Mutating a nanobody against EutQ, position by position

The surface this nanobody covers on EutQ, an ethanolamine utilization protein from Alphaproteobacteria, is a patch of beta strands bearing a tryptophan and prolines. It is flanked by a loop with aromatic residues and by the acidic C-terminal tail. All structures and binding changes described here are computed, and none comes from a lab measurement.

The target sequence is: MTSTEKTPPRVARFADLSFAPRFAYPEMCEVTEVAGLADRSELAGGFARFRAAEIPWQVRYDELILVLEGQFSVETPEGVLSAGPRDTIWLPAGTPVTYRAEDALVFYSLQPASWASAEGEA

The starting nanobody is: DVQLVESGGGVVQPGGSLRLSCVASGYISSFAFMGWYRQAPGKEREKVAHIFADGYANYADSAKGRFTISRDESKNTVYLQMNSLRPEDTAAYYCRAVRFATQRGYWGQGTLVTVSS

Backbone model:
């Protein structure tokens, strides 16, 4: 019942989720992962809540972002990607970004779920 | 633990130039970005410029055309070249870096820039 098996199918009830700071800007972004590496999943997904946010990052994974509430923007070298509820944003691995929102809730999905373990020092 | 040490601040006349340096104690390739922020007396800390791991840079509107951020991986250093300085550029300038693996952010102690005649 170990090493190779994925966790069973389940429902993550939004009302039961606990958000925690994720990026180096804890006052601006809290996240809650609903599935990912701990499930032995190839992808990870969860919710992110942004408040008065300006968060620089460089994605090390392919990412889709679905906006659920508010307005959400991603500054990229190609320009600013602006999205409202039900819009999606695609970010390929390697994209330098700045996430911006006054007040937004998004669902994100990314692959590979193991991206962070590949970023260790040599 | 990562340490960031800024240098290059000082007093300069309007229209002058300064080059700020930020030396990191770790490999700068391990950071998602490094950058410069500034805080003038009585004001909130604000972004000046960021440089990302692939070398892409972006700037606050107040810095565009006057300031250039760059990096030298062999010296674990990020620079901010500041030209055409104005009195409103007077501030403490802080280096920031955020690691990929841990997503932890680090701040330097700051270097003071004063632009006055």
């Amino acid at each position: 019942m170990t090493s190779t098996e994925k966790t069973p199918p389940r429902v993550a009830r939004f009302a039961d989720l606990s958000f925690a700071p994720r990026f180096a800007y804890p006052e601006m972004c809290e996240v809650t992962e609903v599935a990912g590496l701990a499930d032995r999943s190839e992808l990870a997904g969860g919710f992110a809540r942004f408040r008065a946010a300006e968060i620089p990052w460089q994605v090390r994974y392919d990412e889709l972002i679905l906006v659920l509430e508010g307005q959400f923007s991603v500054e990229t070298p190609e320009g600013v990607l602006s999205a409202g509820p039900r819009d999606t944003i695609w970010l390929p691995a390697g994209t330098p970004v700045t996430y911006r929102a006054e007040d937004a809730l998004v669902f994100y999905s990314l692959q590979p779920a193991s991206w962070a373990s590949a970023e260790g020092e040599a | 633990d990562v340490q960031l040490v800024e240098s290059g601040g000082g007093v300069v006349q309007p229209g002058g130039s300064l080059r700020l340096s930020c030396v990191a104690s770790g490999y700068i390739s391990s950071f998602a970005f490094m950058g410069w922020y500034r805080q003038a007396p009585g004001k909130e800390r604000e972004k000046v410029a960021h440089i990302f791991a692939d070398g892409y840079a972006n700037y606050a509107d107040s810095a565009k055309g006057r300031f250039t951020i760059s990096r030298d991986e062999s010296k674990n250093t990020v620079y901010l070249q500041m030209n055409s300085l104005r009195p409103e550029d007077t501030a403490a300038y802080y280096c920031r870096a955020v690691r990929f693996a841990t997503q932890r952010g680090y701040w330097g102690q700051g270097t003071l820039v004063t632009v006055s005649s």

Numbering runs sequentially along each chain, with no antibody numbering scheme. In the starting model, the binder's A32, F52, V98, F100 and Q103 gather around target W57, while its F33, H50 and F52 meet target P56. Each variant is made from the parent sequence, meaning the best design so far, and compared with it.

S30P changes a CDR1 serine that only grazes target E121. With this mutation, predicted binding comes out much weaker than for the parent sequence. The complex cannot be modelled reliably, so there are no new contacts to read. Proline restricts the backbone and removes its amide hydrogen, which may disturb the shape of the loop.

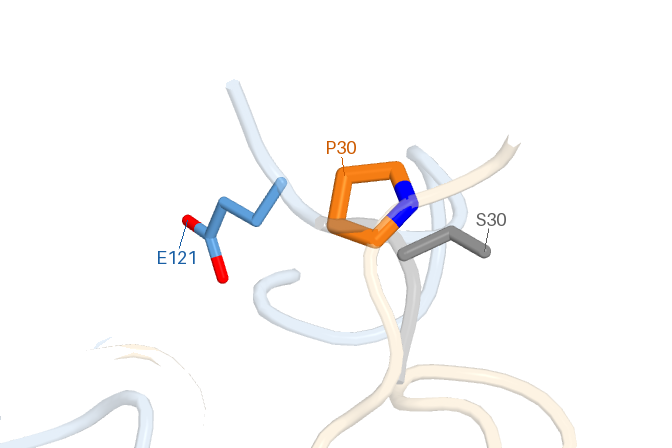
S30P beside target E121, with the old side chain in gray, the new one in orange and target residues in blue. Only one of the repeated predictions is pictured each time, with dashes for its possible hydrogen bonds; the text goes by what most predictions agree on, which may be fewer bonds.

R96G removes a CDR3 side chain that hydrogen bonds to the backbone of target A24 and lies against target Y25. For this variant, the computed affinity declines. No dependable binding geometry emerges. The arginine plausibly anchors CDR3 to that target loop, and glycine has nothing to reach it with.

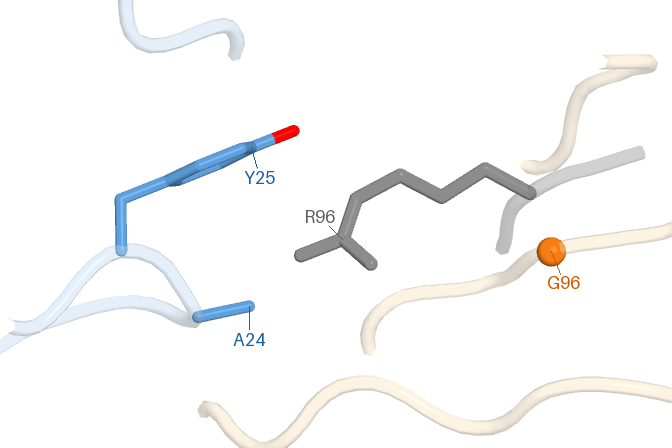
R96G with target A24 and Y25.

S30K puts a lysine in place of the CDR1 serine at the edge of target E121. We'd expect this variant to bind more strongly than the parent sequence, so K30 is carried forward. The lysine brushes target E119, E121 and A122 without settling on any of them. A flexible positive charge near an acidic tail may supply a general attraction that needs no fixed pairing.

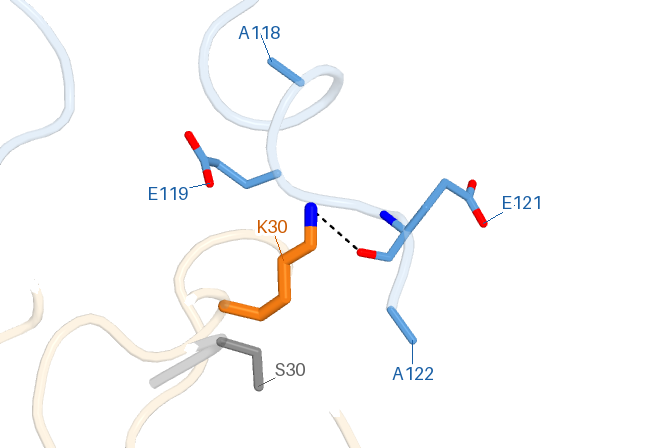
S30K with target A118, E119, E121 and A122.

F33Y adds a hydroxyl to the CDR1 ring that rests against target Y25 and P56. In the prediction, this seems to hurt binding. The tyrosine stays on P56 and now hydrogen bonds to Y25, while binder A101 loses its contact with target E119. The new bond may be a poor trade for nonpolar packing against Y25.

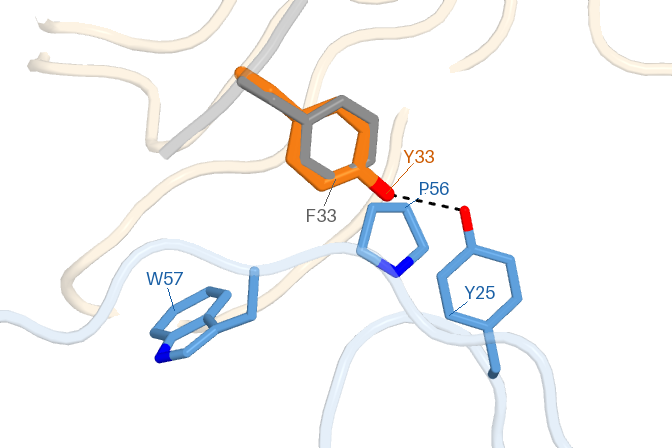
F33Y with target Y25, P56 and W57.

K30R replaces the lysine that skims target E119, E121 and A122. After this mutation, the binder is predicted to bind more loosely. Arginine forms a salt bridge with target E119, but binder A101 no longer touches that glutamate. Since the charge is unchanged, one possible explanation is that holding E119 in a specific pairing draws the tail away from a more useful arrangement.

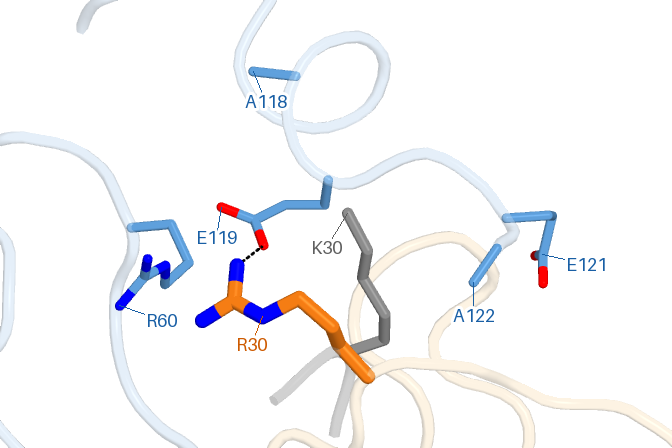
K30R with target R60, A118, E119, E121 and A122.

G105N gives a side chain to a CDR3 glycine that makes only glancing contact with target A24. With G105N, modelled binding comes out far weaker than for the parent sequence, and the binder has no trustworthy placement. There may be no room for asparagine, or the loop may need a backbone shape that glycine adopts more easily.

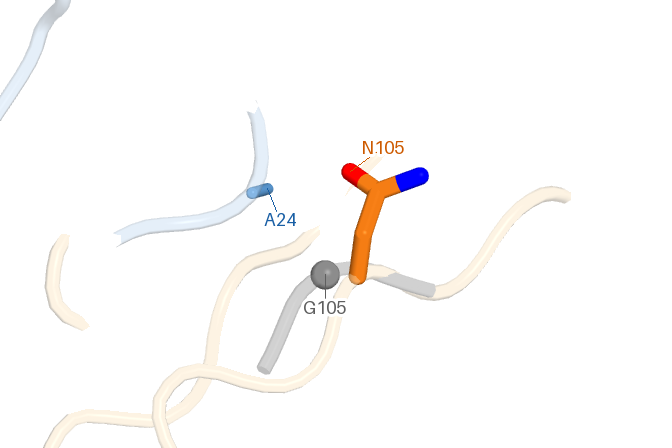
G105N with target A24.

D54V swaps out a CDR2 aspartate that sits just within reach of target Q58, G94 and P96. For this variant, the predicted affinity improves, and V54 joins K30 in the parent sequence. Valine nestles against target Q58 and P96 and makes a backbone hydrogen bond to Q58. A small nonpolar side chain probably suits the proline ring and the glutamine's methylenes better than a carboxylate, which is costly to strip of water.

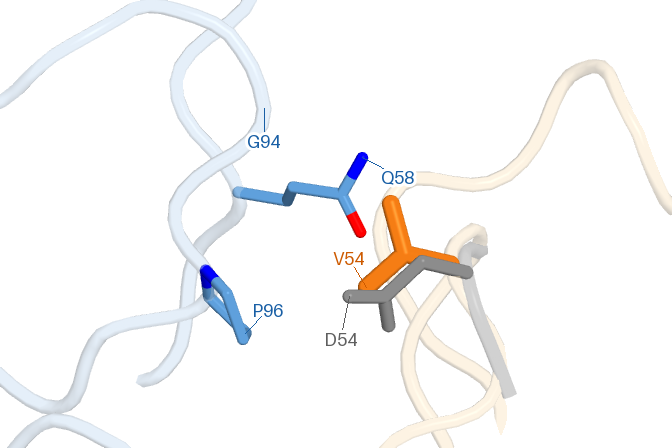
D54V with target Q58, G94 and P96.

F100Y alters the CDR3 phenylalanine lodged among target W57, Q58, R60 and E119. Here we'd expect binding to be much weaker than the parent sequence's. Tyrosine keeps W57, R60 and E119, gives up Q58, reaches target W115 and hydrogen bonds to the R60 backbone. Elsewhere, binder K47 gains a salt bridge with target E54, and binder Q103 a hydrogen bond to target R22. These contacts don't explain so large a drop, though accommodating the hydroxyl might shift the fit.

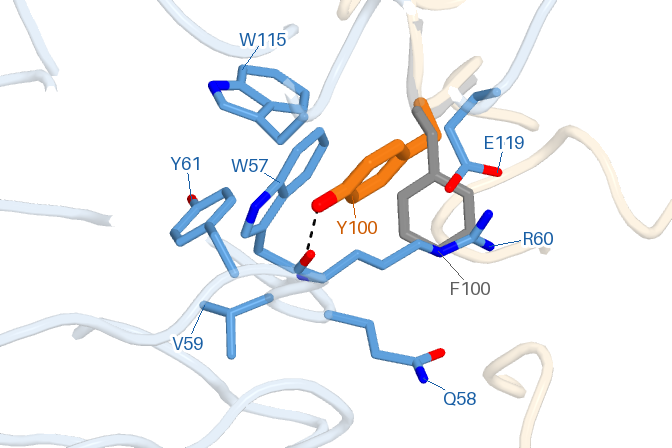
F100Y with target W57, Q58, R60, W115 and E119.

F33G strips away the CDR1 ring that contacts target Y25 and P56. This seems to hurt predicted binding badly. Glycine makes no lasting contact with the target, and the likely cost is a gap where the ring used to be. Binder K47 picks up a salt bridge to target E54 and binder R96 settles against target Y25, evidently without making up the loss.

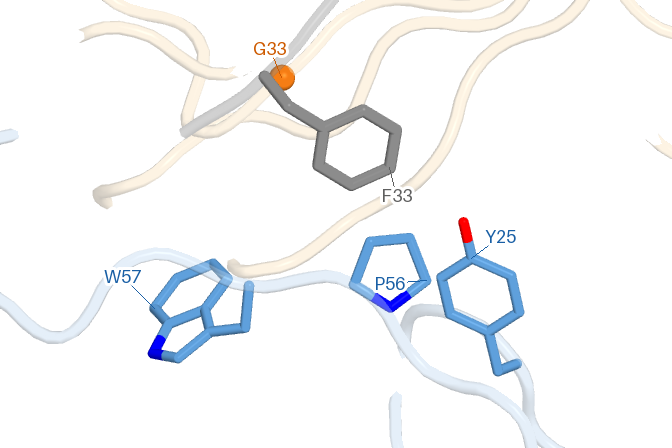
F33G with target Y25, P56 and W57.

R99W replaces a CDR3 arginine that lies along target E121 and forms a salt bridge with it. After R99W, the binder is expected to hold on more loosely. Tryptophan leans on target A122 instead. Contact with a small alanine is probably a poor substitute for charge pairing on this acidic stretch.

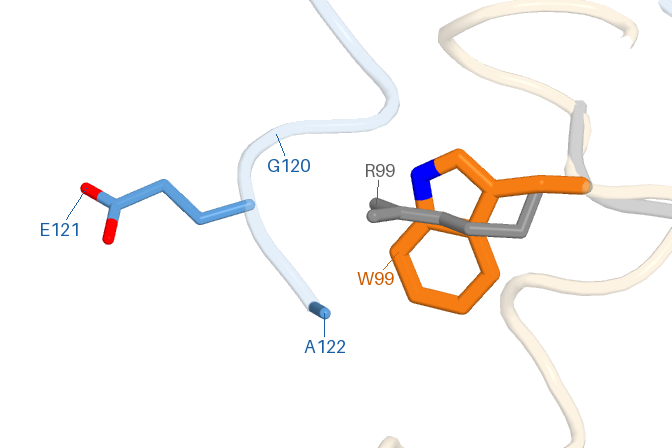
R99W with target G120, E121 and A122.

Q103E puts a negative charge on a CDR3 residue that touches target F23, W57 and W115 and shares a backbone-to-backbone hydrogen bond with target A24. With Q103E, computed binding comes out far weaker than for the parent sequence. Glutamate keeps the backbone bond, F23 and W57, and forms a salt bridge with target R22, but it leaves W115. Binder N58 gains a hydrogen bond to target E75 and binder R96 gains contact with target Y25, while binder F33 and F52 lose target Y25 and V97, respectively. A neutral amide likely sits more comfortably than a carboxylate beside the tryptophans.

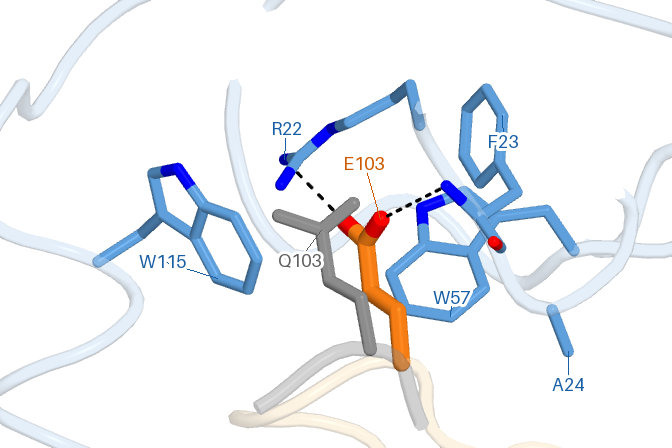
Q103E with target R22, F23, A24, W57 and W115.

A57K changes a CDR2 alanine that has no consistent contact with the target. For this variant, the modelled affinity improves, so K57 is kept along with K30 and V54. The lysine finds no regular partner either, and binder F52 loses its contact with target V97. The contacts offer no explanation for the gain, and a longer-range electrostatic effect is only a guess.

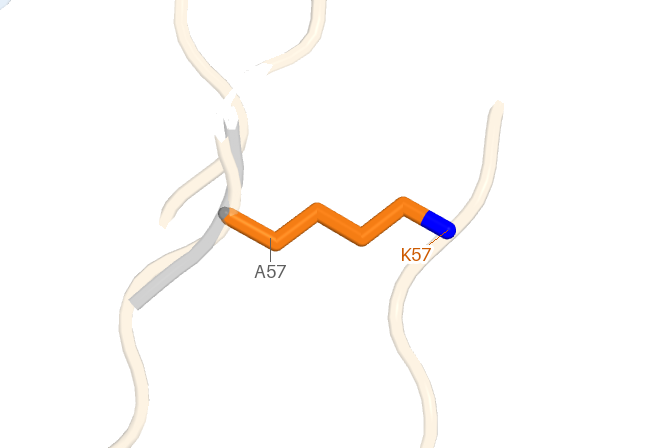
A57K, with no target residue near enough to be drawn.

F100I substitutes a branched aliphatic side chain for the ring that meets target W57, Q58, R60 and E119. We'd expect weaker binding from this variant than from the parent sequence. Isoleucine still touches R60 and E119 but no longer reaches W57 or Q58. Taken with F100Y, this suggests that the site favors both the reach of an aromatic ring and a nonpolar tip.

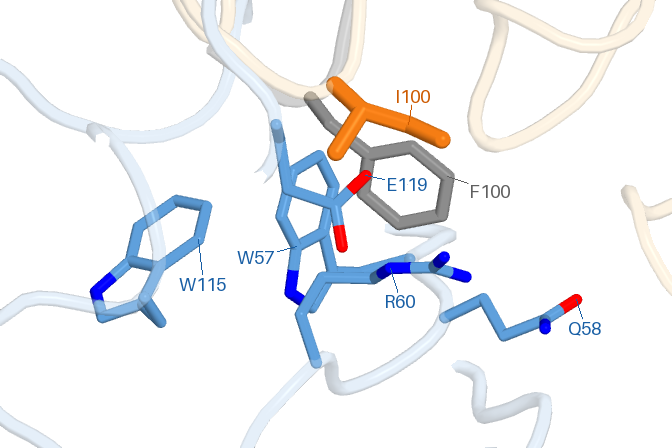
F100I with target W57, Q58, R60, W115 and E119.

R104Y exchanges a CDR3 arginine that rests on target F23. The mutation seems not to matter for predicted binding, and the parent sequence keeps R104. Tyrosine rests on the same phenylalanine. Both side chains offer a flat surface, so that may count for more than charge here.

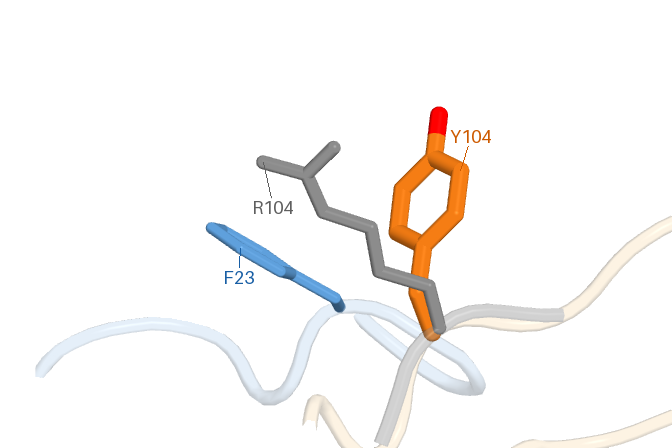
R104Y with target F23.

F52V shrinks the CDR2 residue that spans target P56, W57 and P96. After this mutation, the binder is predicted to bind far more loosely. Valine retains only P96. It is presumably too short to bridge the prolines and the tryptophan, all of which are good partners for an aromatic ring.

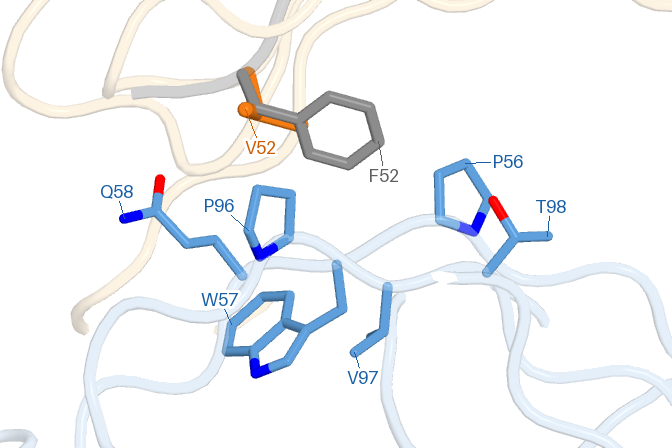
F52V with target P56, W57, Q58, P96, V97 and T98.

F33E places a carboxylate where the CDR1 phenylalanine meets target Y25 and P56. With F33E, predicted binding comes out much weaker than for the parent sequence. The modelled complex is too uncertain to interpret. Tyrosine, glycine and glutamate all fall short here, which points to a need for bulk without polarity.

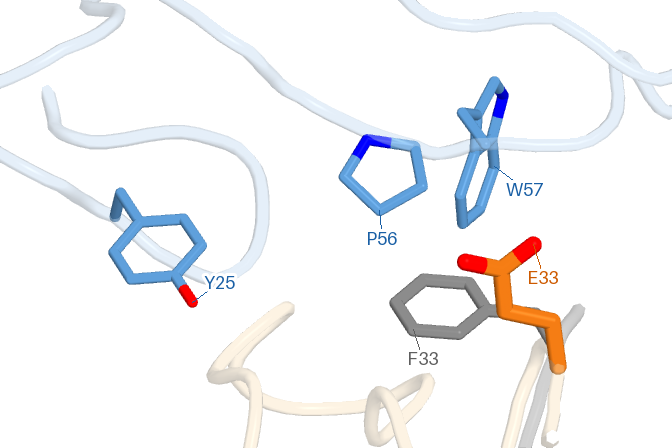
F33E with target Y25, P56 and W57.

Q103E is now made in the parent sequence carrying K57, where the glutamine contacts target W57 and W115 and pairs with the backbone of target A24. For this variant, the computed affinity declines sharply. Glutamate keeps only the backbone bond. Binder F52 loses target P56, binder V98 loses target A24, and binder F100 loses target W57 while gaining target E121. Binder A101 gains packing and a backbone hydrogen bond with target F23. In both backgrounds, the charge appears to unsettle nonpolar packing well beyond its own position.

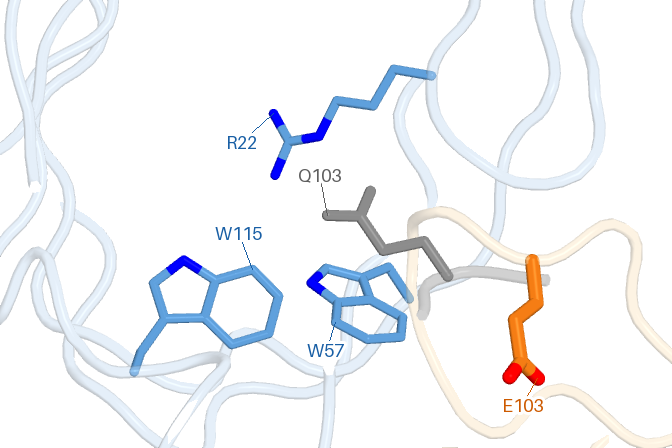
Q103E with target R22, W57 and W115.

The best design overall is S30K+D54V+A57K. It is predicted to bind much better than the starting nanobody, and its interface is modelled with confidence.

Its sequence is: DVQLVESGGGVVQPGGSLRLSCVASGYISKFAFMGWYRQAPGKEREKVAHIFAVGYKNYADSAKGRFTISRDESKNTVYLQMNSLRPEDTAAYYCRAVRFATQRGYWGQGTLVTVSS

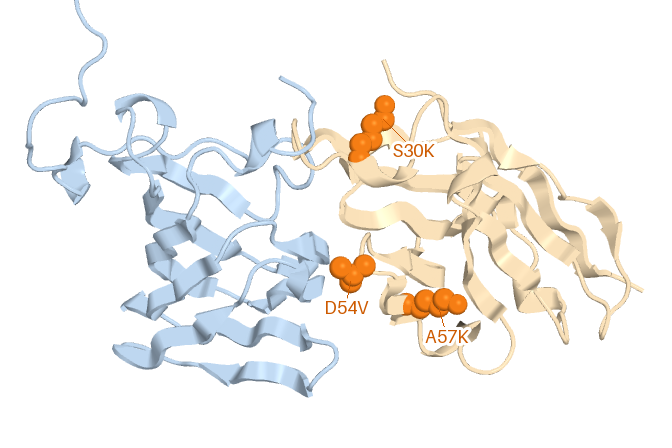
The whole complex, with the target in pale blue, the binder in pale orange and the side chains of S30K+D54V+A57K as orange spheres.

What the predictions favor against EutQ is a closely fitted nonpolar core. It has phenylalanine at binder position 33 against target Y25 and P56, at 52 across target P56, W57 and P96, and at 100 against target W57, Q58 and R60. Next to that core, they favor the binder's neutral Q103 beside the target tryptophans, R96 reaching the backbone of target A24, and glycine at 105.

The predicted gains lie around the rim: a small hydrophobic residue at binder position 54 against target Q58 and P96, lysine at 30 near the acidic tail, and lysine at 57 for reasons the contacts leave open. Binder R99 is worth keeping for its salt bridge to target E121, while position 104 accepts either arginine or tyrosine.

The changes to avoid in the binder are shrinking the core rings, adding polarity at 33 or 100, putting a negative charge at 103, and using proline or arginine in place of lysine at 30. A new hydrogen bond or salt bridge is not enough reason to keep a mutation on this surface, since several variants gain one, give up packing, and are predicted to bind more weakly.